A protein surface that mixes aromatic rings with acidic and basic side chains poses a chemical problem: a binder has to cover the nonpolar patches while compensating the polar groups that lose their water. The site on this bacterial NIPSNAP domain-containing protein was such a surface, formed mostly by helices with some strand and loop, and the binder was a nanobody. All structures and outcomes described here were computed, and none was measured.

Target sequence: MAFYELRKYKIRRGKMNDWLKLMEGEIIPFQVSRGMVITASFRGENDDSVYIWMRRFNSEKERERLYKAVYEHPQWVNEIAPRVGKLIHREKIEVQRVIPTKKSTTQ

Starting nanobody: QLQLVESGGGLVQAGGSLRLSCTASGFTFEMGWFRQGPGKEREFVASILYSGSDINYADSVKGRFTISRDNAKNTLYLQMNSLKSEDTAVYYCAAVKYDDFGGYYRENRYDYWGKGTRVTVSS

Predicted starting complex, target first:
Amino acid sequence: MAFYELRKYKIRRGKMNDWLKLMEGEIIPFQVSRGMVITASFRGENDDSVYIWMRRFNSEKERERLYKAVYEHPQWVNEIAPRVGKLIHREKIEVQRVIPTKKSTTQ
Amino acid sequence: QLQLVESGGGLVQAGGSLRLSCTASGFTFEMGWFRQGPGKEREFVASILYSGSDINYADSVKGRFTISRDNAKNTLYLQMNSLKSEDTAVYYCAAVKYDDFGGYYRENRYDYWGKGTRVTVSS
């Protein structure tokens, strides 16, 4: 059964533009290249610390496979991850697992 | 399932040194050491990322303890020098498997824990 991760990040003060450059220029293309489906990417309208994004998975088995493909990859662990910590508060990441309702335009 | 096994605990005289090890059964993005002294709450000691970057220490151990890891062996180390009686505790290895952090609370950030190894510092 398909499900989504709704992910909310707290961006360090003054780092939102740098974060978006890394996220949209490197992280999202990398994760997509490994097979991940990223369906949404948002920043806070009046709160420059808020970044929200969503990923879709067809099953828990697929999520585990894609997580391994991305988060064990040398590009992630050696190049991307050290830069992420300088831009976001990893300790404040929030993740909710959600499923689409019957009439959601996102299935 | 990711498993963590500590070793290297024991009895040591104050001022002495001891090296703890923790072997993980697989990949870990972040690993750390925690300790729990008699009648005390479990407290953070040190942490390290897979890349060897972002090393953090509790103030009480800075300059005396060194955290390191050998990713080829999936092993975390804690070199403990200039030991004091207040360092007496059960030391726990803890891990975050992937840099995706589903963690909602600081105490629950580490999803995997070892059984601990006892360190006793005698005067």

Numbering runs sequentially along each chain and follows no antibody scheme. In the starting model, binder residues F27, Y50, Y98 and D100 met the target's helical stretch from Y67 to V77, while binder residues F29, D99 and F101 gathered around target R90.

The first mutant changed F to Y at position 27 and Y to D at position 98. Binder F27 had rested against target Y71, E72 and V77, while binder Y98 had contacted target Y67, K68 and Y71 and hydrogen-bonded to E72. Incorporating both was predicted to reduce affinity sharply. No reliable pose emerged. Replacing a ring with a carboxylate beside target E72 was a plausible cause, although the mutations were not separated.

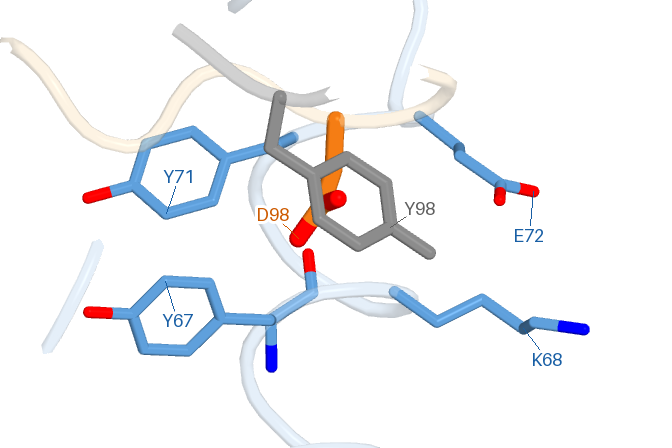
Y to D at position 98 near target Y67, K68, Y71 and E72, with the old side chain gray, the new one orange and target residues blue. Dashes in these pictures mark polar contacts in a single prediction; the discussion ignores those that don't recur across predictions.

Another mutant combined F to K at position 27 with D to V at position 100. Binder D100 had lain against target Y67 and Y71, near the like charge of E5, with a hydrogen bond to Y67 and a backbone hydrogen bond to R7. In terms of predicted binding, the pair made the nanobody far inferior to the starting design. The complex could not be modelled with confidence, so the lost ring and the lost polar group both remained suspects.

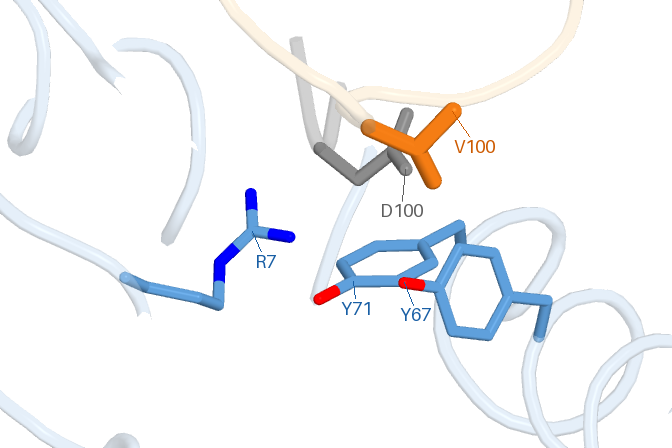
D to V at position 100, with target R7, Y67 and Y71.

Next came D to W at position 54, which had no stable target contact, and Y to L at position 104, whose ring had leaned on target E94. Computed affinity worsened. Binder W54 found no steady partner, and L104 only grazed target E91. Either the lost contact or an exposed tryptophan could have been responsible.

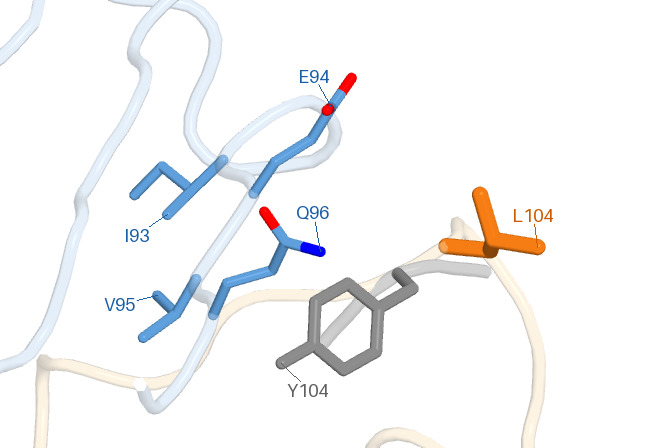
Y to L at position 104, with target I93, E94, V95 and Q96.

D to Y at position 100 put a ring where the aspartate had met target R7, Y67 and Y71. Introducing it lowered predicted binding. The backbone bond to target R7 survived, but the contacts with both tyrosines vanished and the pose shifted, so that binder F101 left target R90 and binder Y104 reached target R97. The ring was probably too large for the original arrangement.

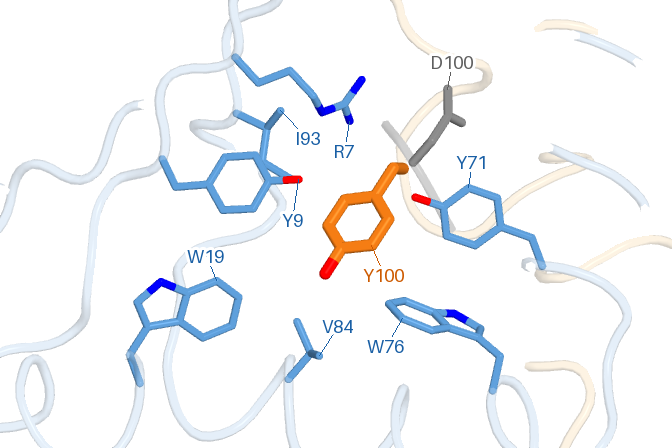
D to Y at position 100, with target residues including R7, Y9, Y71 and W76.

D to Y at position 99 removed a carboxylate that had formed a salt bridge with target R90, from a residue that also touched and hydrogen-bonded to target W76. In the model, this appeared to leave the nanobody worse at binding. No dependable pose was found, but tyrosine lacks the charge to pair with arginine, a likely reason for the decline.

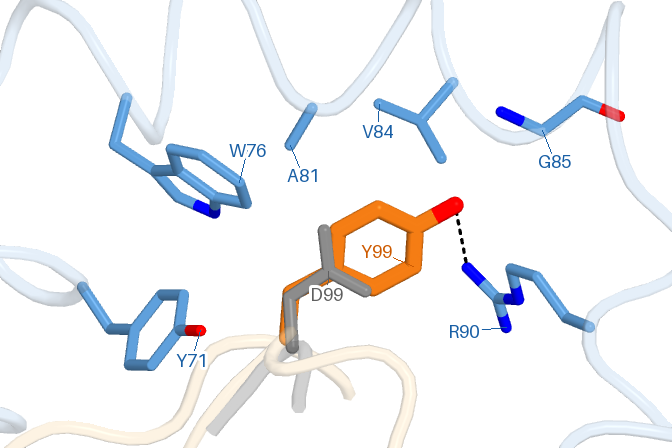
D to Y at position 99, with target residues including W76, A81 and R90.

Y to Q at position 98 and D to S at position 99 together altered the ring beside target Y67, K68, Y71 and E72 and the partner of target W76 and R90. Incorporating them was predicted to weaken affinity greatly. The binder could not be placed reliably. Polarity alone apparently could not stand in for an aromatic face and a negative charge.

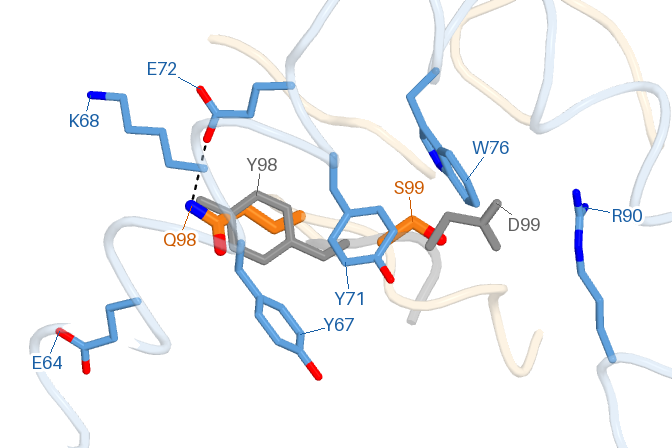
Y to Q at position 98 and D to S at position 99, with target residues including Y67, Y71, E72, W76 and R90.

L to F at position 49 enlarged a residue that had made no lasting contact with the target. For modelled binding, the mutant was superior to the starting design, and it became the best design so far. Binder F49 now lay against target R90, presumably because a broad, flat ring could reach the arginine where leucine could not.

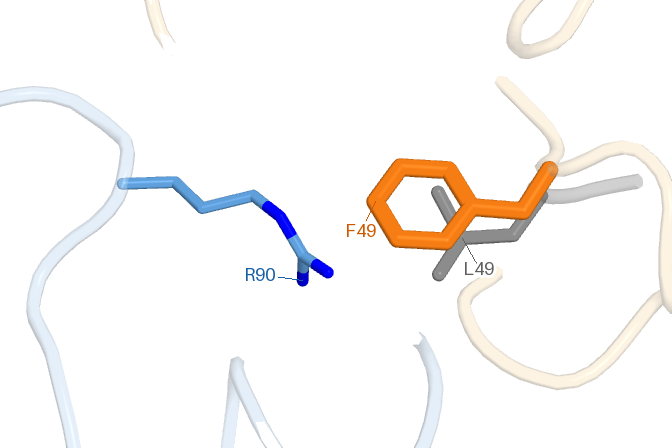
L to F at position 49, with target R90.

On that background came F to R at position 101 and Y to S at position 105. Binder F101 had contacted target R90 and I93, whereas Y105 had no steady partner. Predicted affinity improved, and both mutations were carried forward. Binder R101 only brushed target R7, R90, I93 and V95, and S105 remained unengaged. However, backbone-to-backbone hydrogen bonds appeared from binder G102 to target I93 and from binder G103 and Y104 to target E91. One or both mutations may have let the loop settle against the target's main chain.

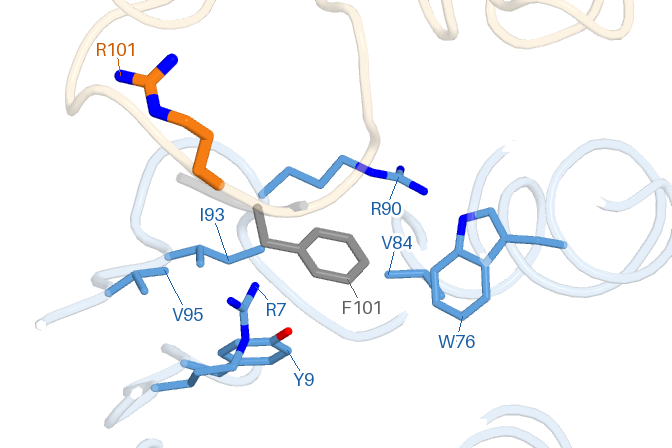
F to R at position 101, with target residues including R7, R90, I93 and V95.

Y to A at position 104 trimmed a residue that now touched and hydrogen-bonded to target E94, besides bonding to the backbone of E91. Introducing it left predicted binding about intact, and it was not kept. Binder A104 made no stable contact, and binder R109 was no longer close to the like charge of target R90. Either the tyrosine contributed little here, or reduced repulsion offset its loss.

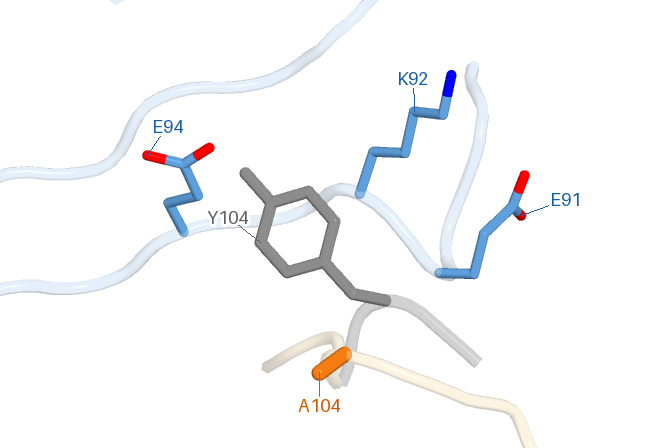
Y to A at position 104, with target E91, K92 and E94.

The following mutant paired Y to R at position 50, which had rested on target V77, with Y to G at position 104, again removing the ring from target E94. In the model, the nanobody appeared better at binding, and this became the best design so far. Binder R50 still touched target V77, and G104 kept the backbone bond to target E91. Binder S51 and R109 gained contact with target V77 and R90 respectively, while binder Y98 left target K68. Glycine may have eased the loop's fit, but its share could not be separated from that of R50.

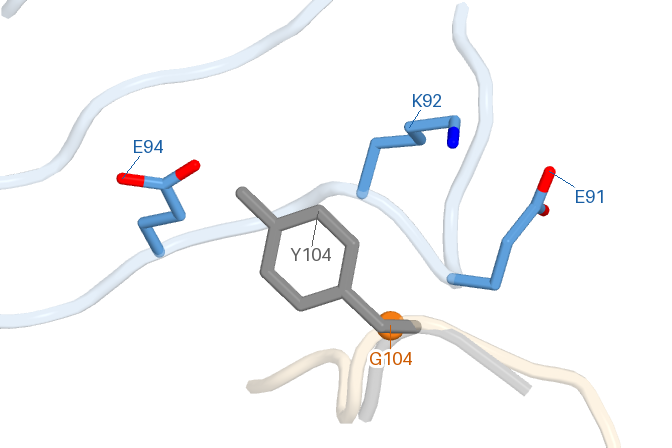
Y to G at position 104, with target E91, K92 and E94.

D to E at position 54 was then combined with R to Y at position 109. Binder D54 had skimmed target P82, and binder R109 had lain against target R90 and E91 despite sharing the former's charge. Incorporating the pair was predicted to reduce affinity. Binder E54 remained as peripheral as before, while Y109 scarcely reached target R90, suggesting that lost packing was the cost.

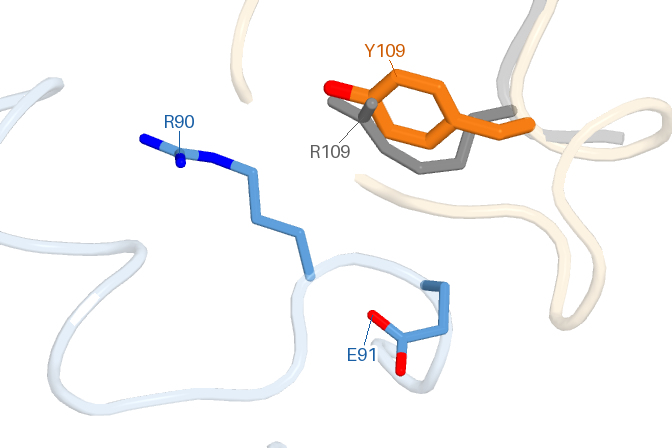
R to Y at position 109 in the double mutant, with target R90 and E91.

R to Y at position 109 was also made alone, removing the same arginine from target R90 and E91. In predicted binding, this mutant was inferior to the best design so far. Binder Y109 again only grazed target R90, and this time the backbone bonds of binder G102, G103 and G104 disappeared too. The shared loss in both mutants was the arginine's packing, so its flexible reach, and perhaps its attraction to target E91, seemed to outweigh any repulsion.

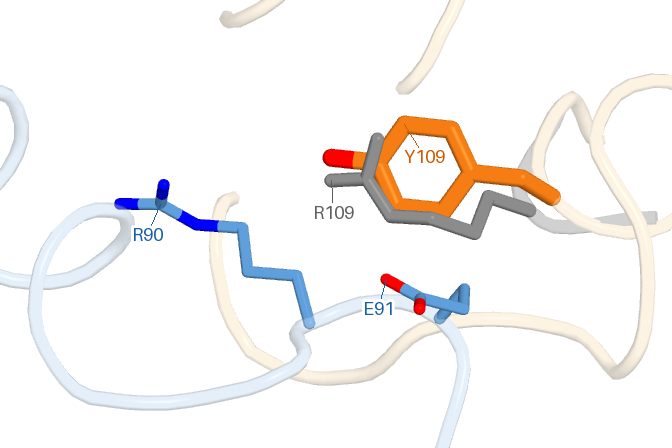
R to Y at position 109 alone, with target R90 and E91.

D to I at position 100 and G to V at position 102 placed branched side chains in the loop. Binder D100 had contacted target R7, Y67 and Y71, and binder G102 had bonded to the backbone of target I93. Computed affinity fell steeply. Binder I100 kept the aspartate's contacts, but V102 exchanged its backbone bond for contact with target V95. Binder G103 lost its bond to target E91, and binder R109 left target R90. The added bulk probably displaced the loop, though neither mutation was tested alone.

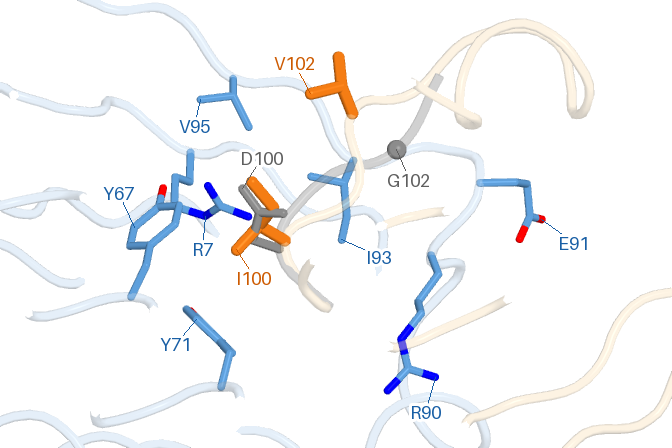
D to I at position 100 and G to V at position 102, with target residues including R7, Y67, Y71, I93 and V95.

R to N at position 106 changed a residue that had made only glancing contact with target E91. Introducing it lowered predicted binding. Binder N106 had no steady partner, and the backbone bonds of binder residues 102 to 104 were lost. New contacts from binder Y98, R101 and R109 to target K68, I93 and the E91 backbone, respectively, did not make up the difference. The arginine may have helped position the loop.

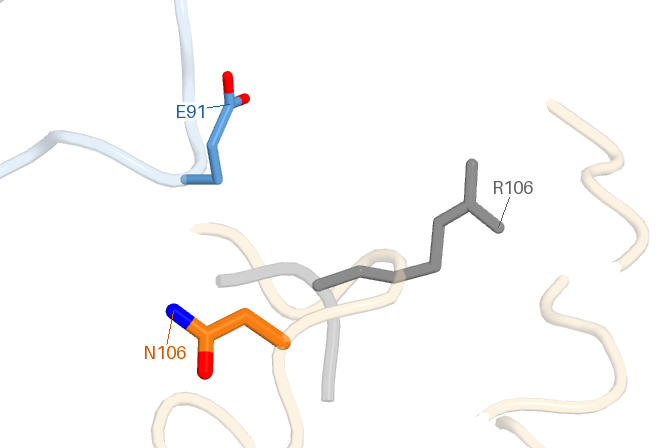
R to N at position 106, with target E91.

G to Y at position 103 added a ring to a residue that had bonded to the backbone of target E91. In the model, the nanobody appeared worse at binding. Binder Y103 kept that bond and pressed against target R90 and E91, and binder Y98 regained target K68. However, binder G104 lost its backbone bond and R109 its packing, so the ring seemed to take over a surface that was already well used.

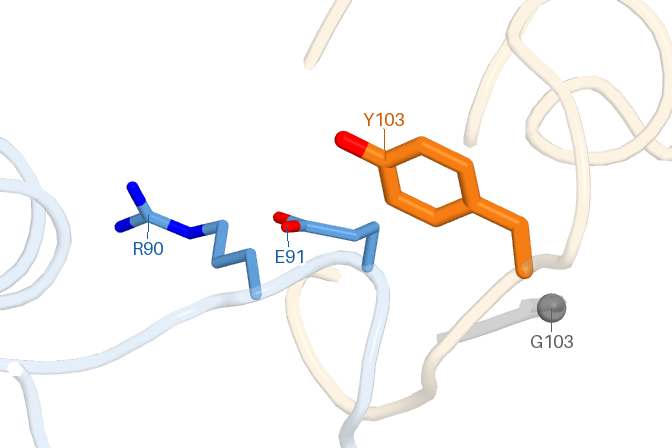
G to Y at position 103, with target R90 and E91.

D to S at position 100 came with R to Y at position 101. The aspartate had met target R7, Y67 and Y71, and the arginine had lightly touched target R7, R90 and I93. Incorporating both was predicted to leave affinity much the same, and neither was retained. Binder S100 preserved the old contacts and added hydrogen bonds to target R7 and Y67, while Y101 hydrogen-bonded to target Y67 and lay against it and V95. Binder Y98 regained target K68, but binder G103 lost its bond to target E91, which may have cancelled the gains.

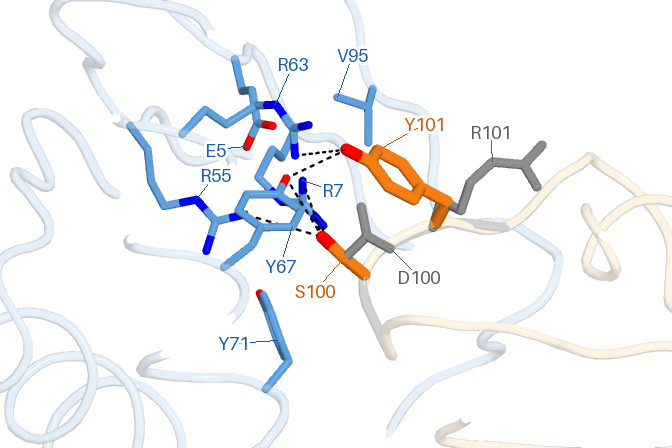
D to S at position 100 and R to Y at position 101, with target residues including R7, Y67, Y71 and V95.

S to G at position 53 removed a side chain that had just reached target P82. For modelled binding, the mutant was on par with the best design so far, which stayed unchanged. Binder G53 made no stable contact and binder S51 slipped off target V77, suggesting that these edge contacts mattered little.

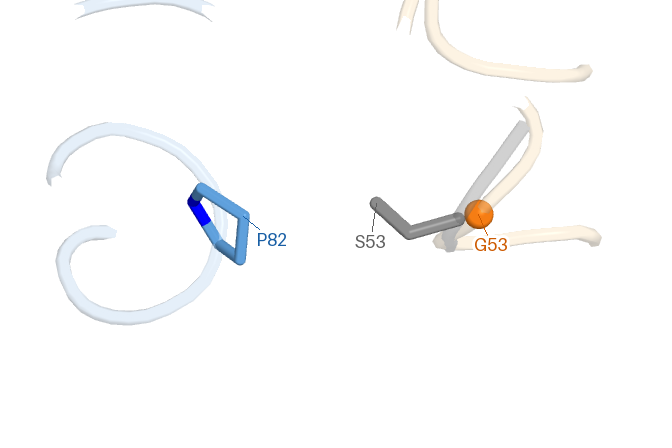
S to G at position 53, with target P82.

S to L at position 51 was joined by Y to L at position 98. Binder S51 had touched target V77, and binder Y98 had spanned target Y67, Y71 and E72, hydrogen-bonding to the glutamate. Predicted affinity worsened greatly. Binder L51 moved to target N78, while L98 still met both target tyrosines but lost E72. Leucine has no hydroxyl to offer a carboxylate, a likely cost, although position 51 may have contributed.

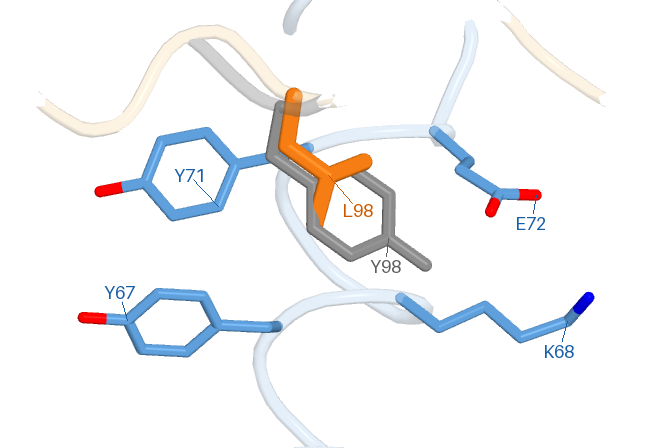
Y to L at position 98, with target Y67, K68, Y71 and E72.

Y to W at position 98 and D to K at position 100 changed residues that had shared target Y67 and Y71 and bonded to target E72 and R7 respectively. Introducing them lowered predicted binding. Binder W98 contacted target Y67, K68 and Y71 and kept the hydrogen bond to E72. Binder K100 held on to target R7 and Y67, but lost Y71 and approached the positive charge of target R63. The lysine looked the likelier liability, though the pairing left this unproven.

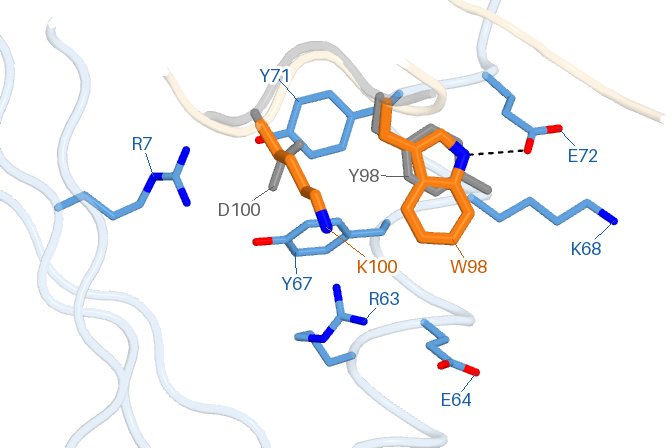
Y to W at position 98 and D to K at position 100, with target residues including R7, R63, Y67, Y71 and E72.

The best design overall carried L to F at position 49, Y to R at position 50, F to R at position 101, Y to G at position 104 and Y to S at position 105. It was predicted to bind far better than the start, with a confidently modelled interface.

Its sequence: QLQLVESGGGLVQAGGSLRLSCTASGFTFEMGWFRQGPGKEREFVASIFRSGSDINYADSVKGRFTISRDNAKNTLYLQMNSLKSEDTAVYYCAAVKYDDRGGGSRENRYDYWGKGTRVTVSS

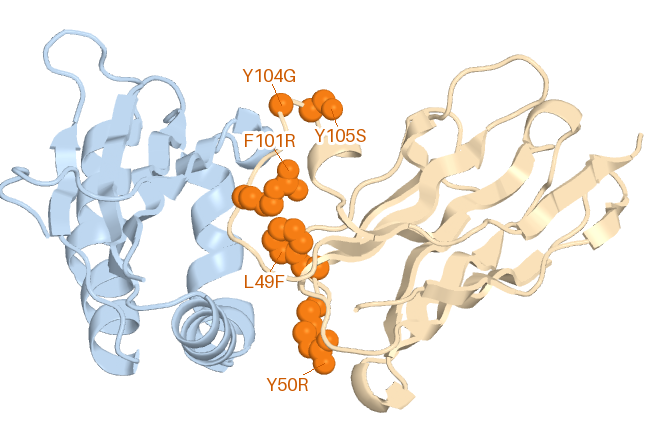
The whole final complex, with the target pale blue, the binder pale orange and the side chains that differ from the start as orange spheres.

The predictions favored a binder that met this target with both side chains and backbone. At binder position 98 they favored an aromatic hydrogen-bond donor, able to cover target Y67 and Y71 while reaching E72. At position 99 they favored an aspartate for target W76 and R90, and that same target arginine was well served by phenylalanine at binder position 49 and arginine at position 109. Position 100 suited a small polar residue, aspartate or, in one pairing, serine. Binder F27, F29, R50 and S51 completed the contact along target E72, V77 and A81.

The backbone contribution came from binder positions 102 to 104, where glycines bonded to the main chain of target E91 and I93, apparently supported by binder R106. The predictions argued against bulk at positions 100, 102 and 103, against giving up the ring at 98 or the charge at 99, and against replacing the arginines at 106 and 109. They gave no reward for new side-chain contacts that came at the expense of this backbone pairing.